# A nanobody on the helices of ketohydroxyglutarate aldolase

A glutamate at the end of one helix stands out on this target, offering both its backbone and its charged side chain beside a surface rich in alanine. The protein is ketohydroxyglutarate aldolase from Planctomycetia, possibly a single domain of it, and the binder is a nanobody. Every structure and binding effect here is computed, and none is measured.

Target sequence: MAEPMKVIVTLDDKHVPEIEQIAAQCEAAGMKVMSQLEMLGQITGDVDPKLQAALREIPGVLSVEESKDVQL

Starting nanobody: QVQLVESGGGLVQAGGSLRLSCAASGFTVSGNINRWYRQAPGKEREWVAAIAPYGGRTYYADSVKGRFTISRDNAKNTVYLQMNSLKPEDTAVYYCNVLVIRDSGSVDNYWGQGTQVTVSA

Predicted starting complex, target first:
């Protein structure tokens, strides 16, 4: 099995009010959505690395970046 | 060559139903992400529904949830949008879309030409 990668999806400002519906589109593209951070305009979660490019094809998505966990 | 051809639009009274079809050629619909969008005059194109690859889990915009159903018929290589309880605000050109996920990891984004849906009061 491919290991999921943790990603941060950043929305353009115009689409931040639509964050809930954009998160549903991310799920349709294979992302397991974990958080919707309205103040930051960001959606976080896990995605199969093979599917991450599909997230960039969702209207309103500005960027998709890998998130690294902070070690304690 | 990839083609998407929408059909099934038309004029319908409020409360009525329509079924849109999106016939695909040049790829198979089952392994890809299929979406419906719509655009009303003077408005931006908005997402309506999506169906995920393989397992076929479906997702909907809040404005259509409970009224519209996206589905896929792999034998006919066709994606459908069943629209029930139609309202005048559903009036728009409806576009079929597919995200084709390639083995290389790249994604190709294809749009149909659209089919008009008009819902009269």
């Amino acid at each position: 099995m491919a290991e999921p990668m943790k990603v941060i999806v950043t929305l353009d400002d115009k689409h931040v009010p639509e964050i809930e519906q954009i998160a549903a589109q991310c799920e349709a593209a294979g992302m397991k959505v974990m958080s919707q951070l309205e103040m930051l305009g960001q959606i976080t979660g896990d995605v199969d690395p093979k599917l991450q490019a599909a997230l960039r094809e969702i209207p309103g998505v500005l960027s998709v970046e890998e998130s690294k966990d902070v070690q304690l | 060559q990839v083609q998407l051809v929408e059909s099934g639009g038309g004029l319908v009274q409020a409360g009525g139903s329509l079924r849109l079809s999106c016939a695909a050629s040049g790829f198979t619909v089952s392994g890809n992400i299929n979406r419906w969008y719509r655009q009303a005059p003077g408005k931006e194109r908005e997402w309506v529904a999506a169906i995920a690859p393989y397992g076929g889990r479906t997702y909907y915009a809040d404005s259509v949830k409970g009224r519209f159903t996206i589905s896929r018929d792999n034998a006919k290589n066709t994606v459908y949008l069943q629209m029930n309880s139609l309202k005048p605000e559903d009036t728009a050109v409806y576009y079929c879309n597919v995200l084709v996920i390639r083995d290389s990891g790249s994604v190709d984004n294809y749009w149909g030409q659209g089919t008009q849906v008009t819902v009269s009061a």

Numbering runs sequentially along each chain, without an antibody scheme. That glutamate is target Glu57, which the binder's CDR3 loop meets along with Leu51, Ala53 and Ala54. CDR1, CDR2 and the framework cover another target helix, around Gln25 and Ala28. Swaps are always in the binder, and each variant is made from and compared with the running best, initially the starting design.

## Across the two helices

Binder Tyr59 in CDR2 lies against target Ala24, Glu27 and Ala28, while Leu99 in CDR3 rests on Glu57. Does p.Tyr59Phe/p.Leu99Phe show enhanced predicted affinity? No, it is greatly diminished, and no reliable pose emerges. The missing hydroxyl or the added bulk at 99 could be responsible.

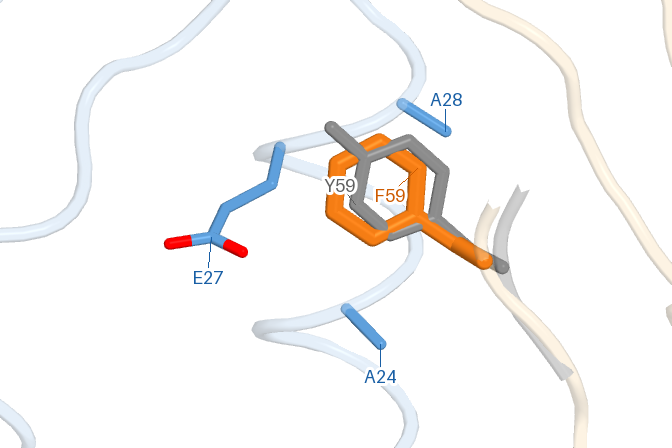
The p.Tyr59Phe swap beside target Ala24, Glu27 and Ala28, with the old side chain gray, the new one orange and target residues blue. Dashes in these pictures mark polar contacts in a single prediction; some don't hold up in repeat predictions, and the text doesn't count them.

In CDR3, Gly105 grazes target Lys50 and Ala53, and Asn109 hydrogen-bonds to Glu57. Is p.Gly105Asp/p.Asn109Gly a better, worse or equivalent binder in the model? Far worse, with no dependable placement. Glycine cannot supply the side-chain bond to Glu57, a plausible cost, though the aspartate may also contribute.

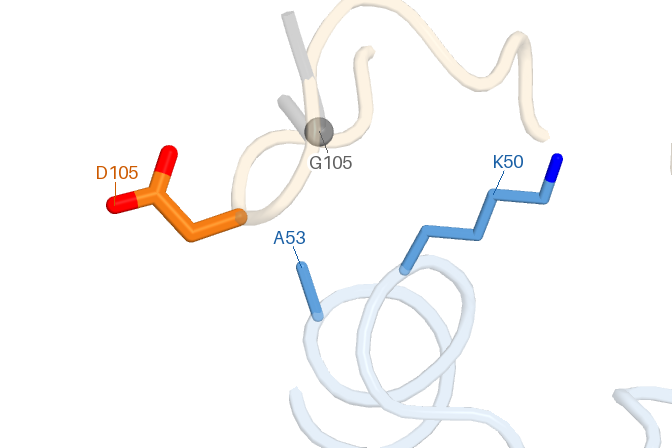
The p.Gly105Asp swap near target Lys50 and Ala53.

In CDR1, Ile33 sits on target Ala29, and Arg35 hydrogen-bonds to the backbone of Glu57. Does p.Ile33Thr/p.Arg35Tyr do anything to predicted binding? Yes, it strengthens it, and becomes the running best. Thr33 bonds to the backbone of Ala28 and touches both Ala28 and Ala29, while Tyr35 lies against Gln25 and bonds to its backbone. Binder Leu99 and Ile101 also gain contact with Ala54, and Val107 with Glu57. The hydroxyls probably help anchor the helix, but neither swap can be credited alone.

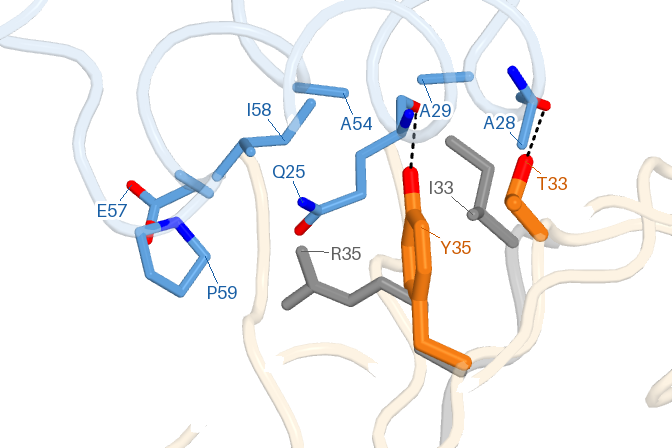
The p.Ile33Thr/p.Arg35Tyr swaps with target Gln25, Ala28, Ala29, Ala54 and Glu57.

Binder Tyr59 still covers target Ala24, Glu27 and Ala28, and Asn109 both bonds to and leans on Glu57. What verdict describes the predicted consequence of p.Tyr59His/p.Asn109Tyr? Decline, and a steep one, leaving no trustworthy pose. Histidine may cover the helix less well, or tyrosine may be too long to replace asparagine.

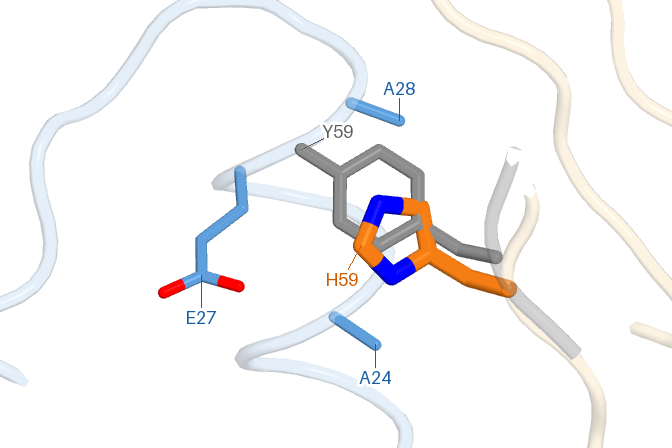
The p.Tyr59His swap beside target Ala24, Glu27 and Ala28.

## The surfaces around Ala54 and Ala28

Val107 in CDR3 nestles against target Ala53, Ala54 and Glu57. Does p.Val107Lys confer improved recognition in the model? No, recognition worsens sharply, and the complex becomes uncertain. Lysine might seem a natural partner for Glu57, but a long charged chain probably fits poorly over the two alanines.

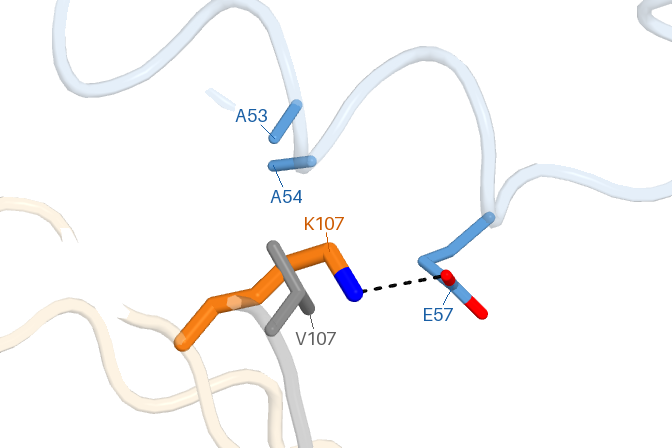
The p.Val107Lys swap with target Ala53, Ala54 and Glu57.

Binder Thr33 bonds to the target's Ala28 backbone and touches Ala29, while Ile101 in CDR3 contacts Leu51 and Ala54. Is p.Thr33Trp/p.Ile101Arg predicted to bind better? No, much worse, without a credible pose. Tryptophan removes a hydroxyl and adds bulk, and arginine brings charge to a nonpolar patch, so either could be the cause.

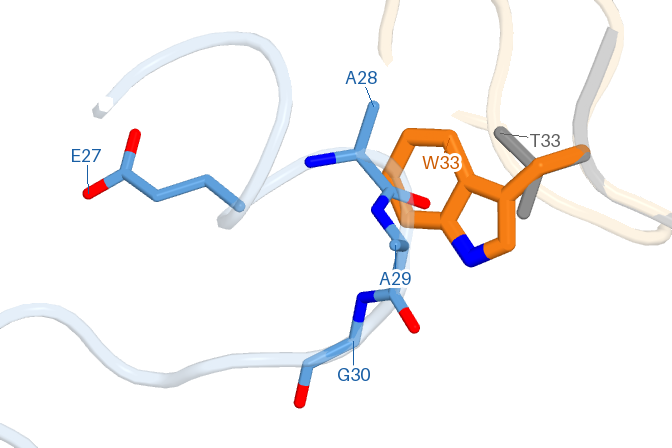
The p.Thr33Trp swap, overlaid on the earlier pose, near target Glu27, Ala28, Ala29 and Gly30.

Next to Thr33 and its bond to target Ala28, Ala52 in CDR2 only brushes that same residue. Does p.Thr33Ser/p.Ala52Gly show enhanced predicted affinity? No, it is comparable, and the running best stays. Ser33 loses the bond and merely skims Ala28 and Ala29, Gly52 remains marginal, and Tyr35 gains contact with Ala28. That gain may offset the loss, and the bond from position 33 appears dispensable here.

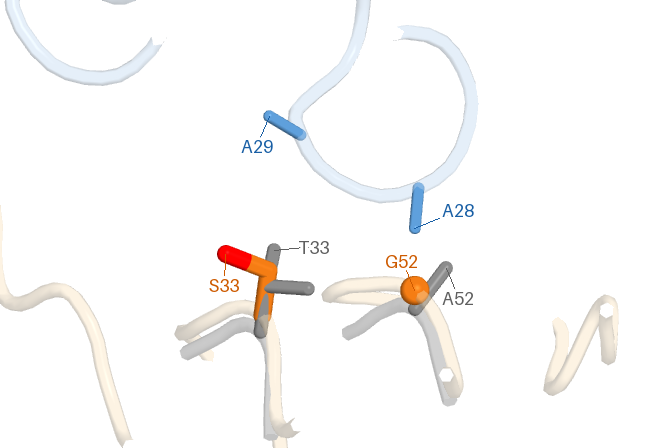
The p.Thr33Ser/p.Ala52Gly swaps beside target Ala28 and Ala29.

Binder Ala52 thus still hardly reaches target Ala28, while Leu99 lies on Ala54 and Glu57. Is p.Ala52Ser/p.Leu99Lys better, worse or equivalent in the model? Better, and both swaps are carried forward. Ser52 hydrogen-bonds to the Ala28 backbone, and Lys99 lies along Glu57 and Ile58. The new bond may help, as may a positive charge near the glutamate, although no salt bridge appears.

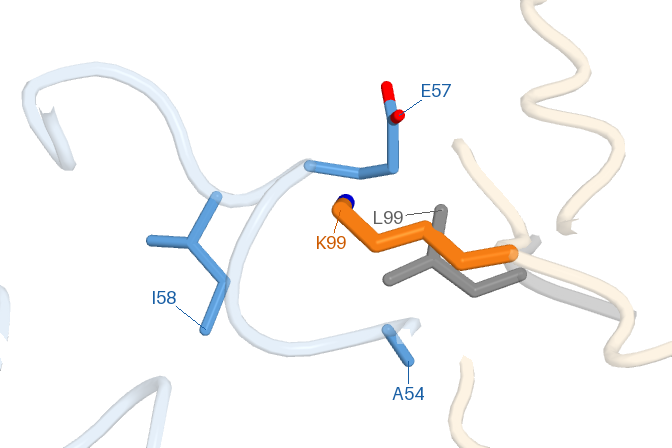
The p.Leu99Lys swap with target Ala54, Glu57 and Ile58.

## Gln25 and the flanking contacts

Binder Tyr35 rests on target Gln25 and bonds to its backbone, while Ile101 contacts Leu51 and Ala54. Does p.Tyr35Arg/p.Ile101Leu do anything to predicted binding? Yes, it weakens it greatly, and no clear pose remains. Losing the ring on Gln25 is a likely cause, though leucine's different branching could also matter.

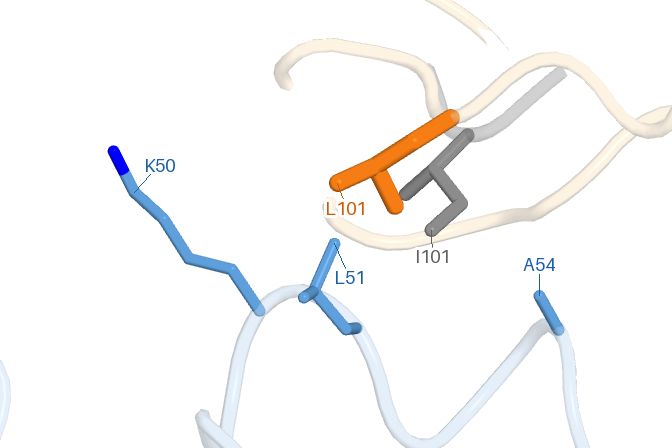
The p.Ile101Leu swap, overlaid on the earlier pose, near target Lys50, Leu51 and Ala54.

In CDR2, Ala50 lightly touches target Ala28, and Tyr59 lies on Glu27 and Ala28. What is the expected effect of p.Ala50Phe/p.Tyr59Phe? Decline, large enough that the binder cannot be reliably placed. A ring at 50 may crowd the helix, but the loss of the Tyr59 hydroxyl is an equally open explanation.

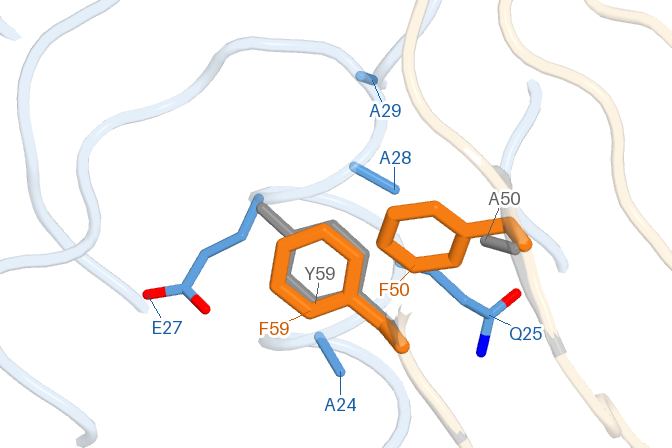
The p.Ala50Phe/p.Tyr59Phe swaps, overlaid on the earlier pose, along target Ala24, Gln25, Glu27, Ala28 and Ala29.

Binder Val107 remains against target Ala53, Ala54 and Glu57. Does p.Val107Leu improve predicted recognition? No, recognition worsens. Leu107 touches the same residues and Lys99 gains Ala54, so the contacts do not explain the drop. Taken with the lysine result, it suggests that this spot prefers a short, branched side chain.

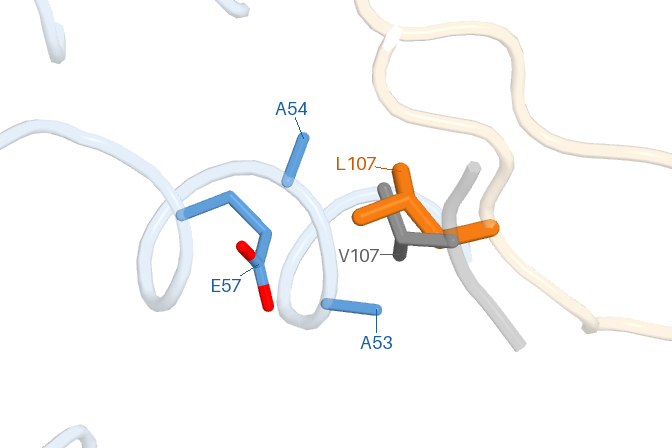
The p.Val107Leu swap with target Ala53, Ala54 and Glu57.

Binder Tyr35 still holds target Gln25 through packing and a backbone bond. Does p.Tyr35Arg alone make the modelled binding better? No, it is far worse, with no convincing pose. This swap is therefore enough to account for the result of its pairing with Leu101. Arginine did give a pose in the starting design, so the preference for tyrosine may depend on the swaps adopted since.

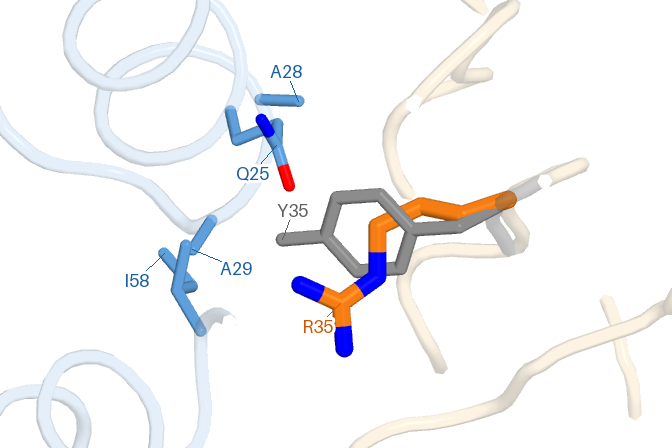
The p.Tyr35Arg swap, overlaid on the earlier pose, near target Gln25, Ala28, Ala29 and Ile58.

Binder Thr33 and Tyr35 bond to the target backbone at Ala28 and Gln25, respectively. Does p.Thr33Phe/p.Tyr35Gln show enhanced predicted affinity? No, it is severely diminished, and the pose is unresolved. Phenylalanine may be too bulky at 33, and glutamine, though able to hydrogen-bond, lacks tyrosine's flat packing surface.

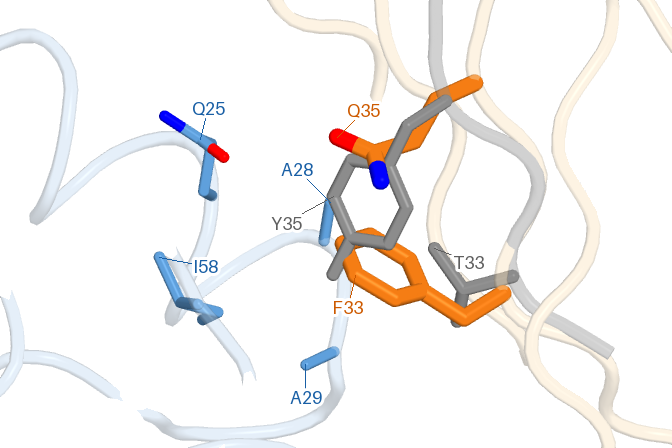
The p.Thr33Phe/p.Tyr35Gln swaps with target Gln25, Ala28, Ala29 and Ile58.

Binder Tyr59 contacts target Glu27 and Ala28, and Lys99 contacts Glu57 and Ile58. Is p.Tyr59Gln/p.Lys99Arg computed to be better, worse or equivalent? Much worse, with no settled placement. Arginine keeps the charge but has a broader tip, while glutamine gives up the ring, and the two effects cannot be separated.

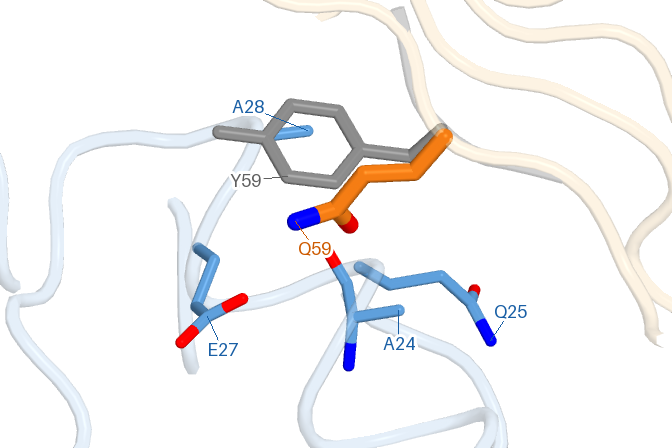
The p.Tyr59Gln swap, overlaid on the earlier pose, beside target Ala24, Gln25, Glu27 and Ala28.

## The rim of the site

Gly55 in CDR2 has no lasting contact with the target. Does p.Gly55Asp do anything to predicted binding? Yes, it strengthens it, giving a new running best. Asp55 only grazes target Glu27, a like charge, which hardly explains the gain. However, binder Ser52 now presses against Ala28, and Tyr54 reaches Ala29 and Gly30. Replacing the flexible glycine may settle the loop against the end of the helix.

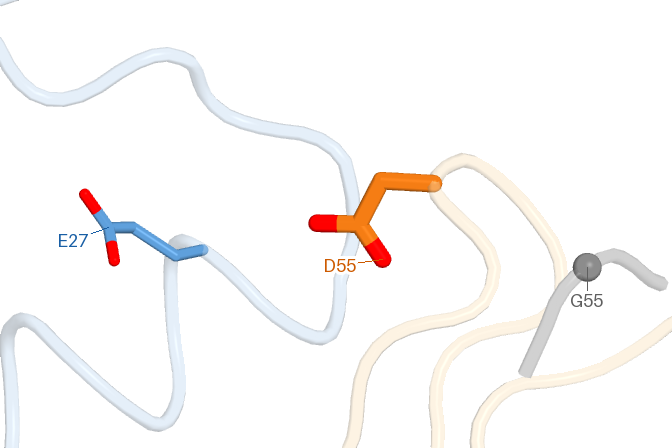
The p.Gly55Asp swap near target Glu27, with the earlier binder overlaid on the variant's pose.

Tyr54 in CDR2 now lies across target Ala29, Gly30 and Leu51. Which word sums up the predicted effect of p.Tyr54Phe? Decline. Phe54 keeps the same partners, so the contacts offer no explanation. The hydroxyl seems to matter, perhaps by suiting a partly exposed position.

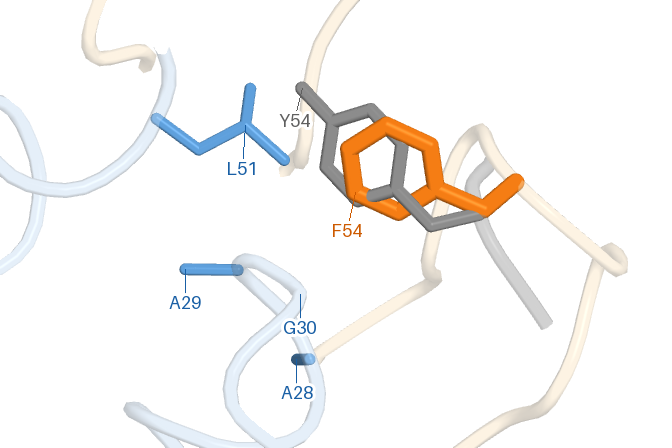
The p.Tyr54Phe swap with target Ala28, Ala29, Gly30 and Leu51.

Binder Thr33 and Ser52 both touch target Ala28 and bond to its backbone. Does p.Thr33Leu/p.Ser52Asp confer improved recognition in the model? No, recognition worsens drastically, and no firm pose is found. Neither leucine nor charged aspartate can donate a side-chain hydrogen bond to a carbonyl. Since the similarly sized isoleucine gave a pose at 33, aspartate is a reasonable but unproven suspect.

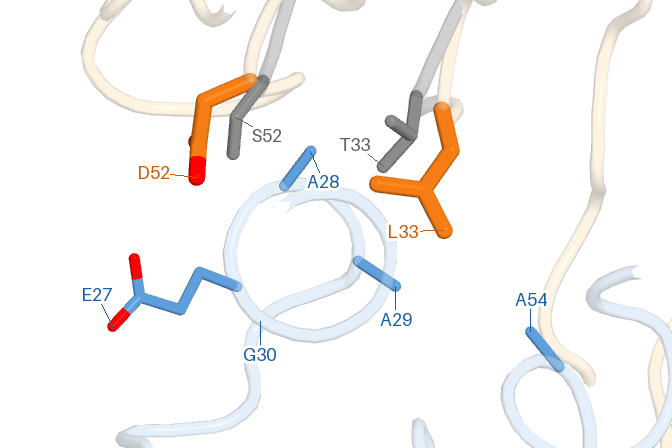
The p.Thr33Leu/p.Ser52Asp swaps, overlaid on the earlier pose, near target Glu27, Ala28, Ala29 and Gly30.

Gly31 in CDR1 makes no steady contact, and Gly105 in CDR3 just skims target Ala53. Is p.Gly31Asp/p.Gly105Glu expected to bind better? Yes, predicted binding goes up, and both swaps are kept. Asp31 stays clear of the target, while Glu105 brushes Gln52, Ala53 and Arg56. Binder Lys99 gains Ala54, and Thr33 loses Ala29. Attraction to Arg56 or stiffer loops might help, but such faint contacts leave the cause uncertain.

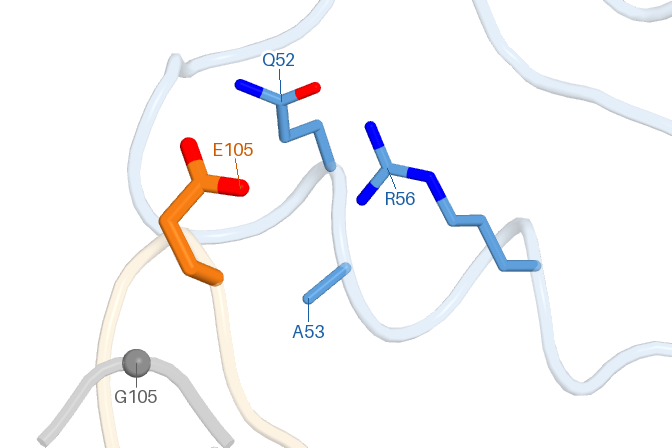
The p.Gly105Glu swap near target Gln52, Ala53 and Arg56.

Binder Tyr59 covers target Ala24, Glu27 and Ala28, and Asn109 keeps its bond to Glu57. Does p.Tyr59Glu/p.Asn109Thr show enhanced predicted affinity? No, it is greatly diminished, without a reliable pose. Glutamate could be repelled by Glu27, and threonine may be too short to reach Glu57.

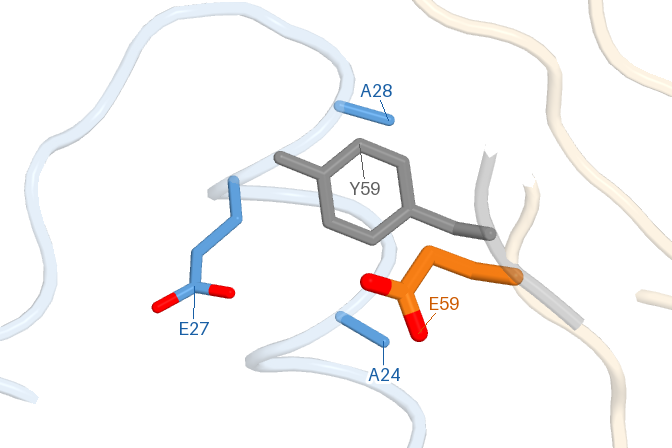
The p.Tyr59Glu swap beside target Ala24, Glu27 and Ala28.

## The whole interface

The best design overall carries p.Gly31Asp/p.Ile33Thr/p.Arg35Tyr/p.Ala52Ser/p.Gly55Asp/p.Leu99Lys/p.Gly105Glu. It is predicted to bind far better than the start, and its interface is modelled with confidence.

Final nanobody: QVQLVESGGGLVQAGGSLRLSCAASGFTVSDNTNYWYRQAPGKEREWVAAISPYDGRTYYADSVKGRFTISRDNAKNTVYLQMNSLKPEDTAVYYCNVKVIRDSESVDNYWGQGTQVTVSA

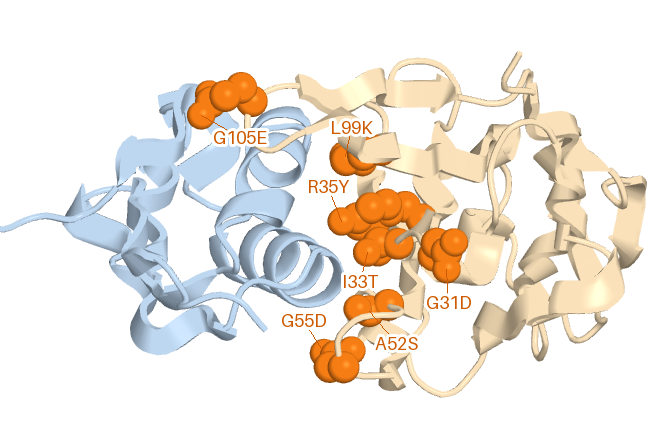
The whole final complex, with the target pale blue, the binder pale orange and side chains that differ from the start as orange spheres.

On the target helix bearing Gln25 and Ala28, the predictions favor hydroxyl groups that reach the backbone: small Thr33 and Ser52, and aromatic Tyr35. Binder Tyr54 outperforms phenylalanine at the helix end. Tyr59 appears worth keeping, although it was only ever replaced alongside another swap. The untested framework residues add support, with Trp47 on target Gln21, Ala24 and Gln25, Tyr37 bonded to Gln25, and Glu44 in a salt bridge with Lys14. Binder Asp62 remains near the like charge of target Glu20.

On the other helix, the predictions favor branched, nonpolar Val107 and Ile101 over the patch around target Ala54, with Lys99 and Asn109 meeting Glu57. Of these, only the valine was tested alone. Acidic residues suit the rim at binder position 55 and, as a pair, at 31 and 105.

The changes to avoid are longer side chains at 107 and a return to arginine at 35. On the weaker evidence of paired swaps, the predictions also disfavor large rings at 33 or 50, charge at 52 or 101, and the loss of Asn109.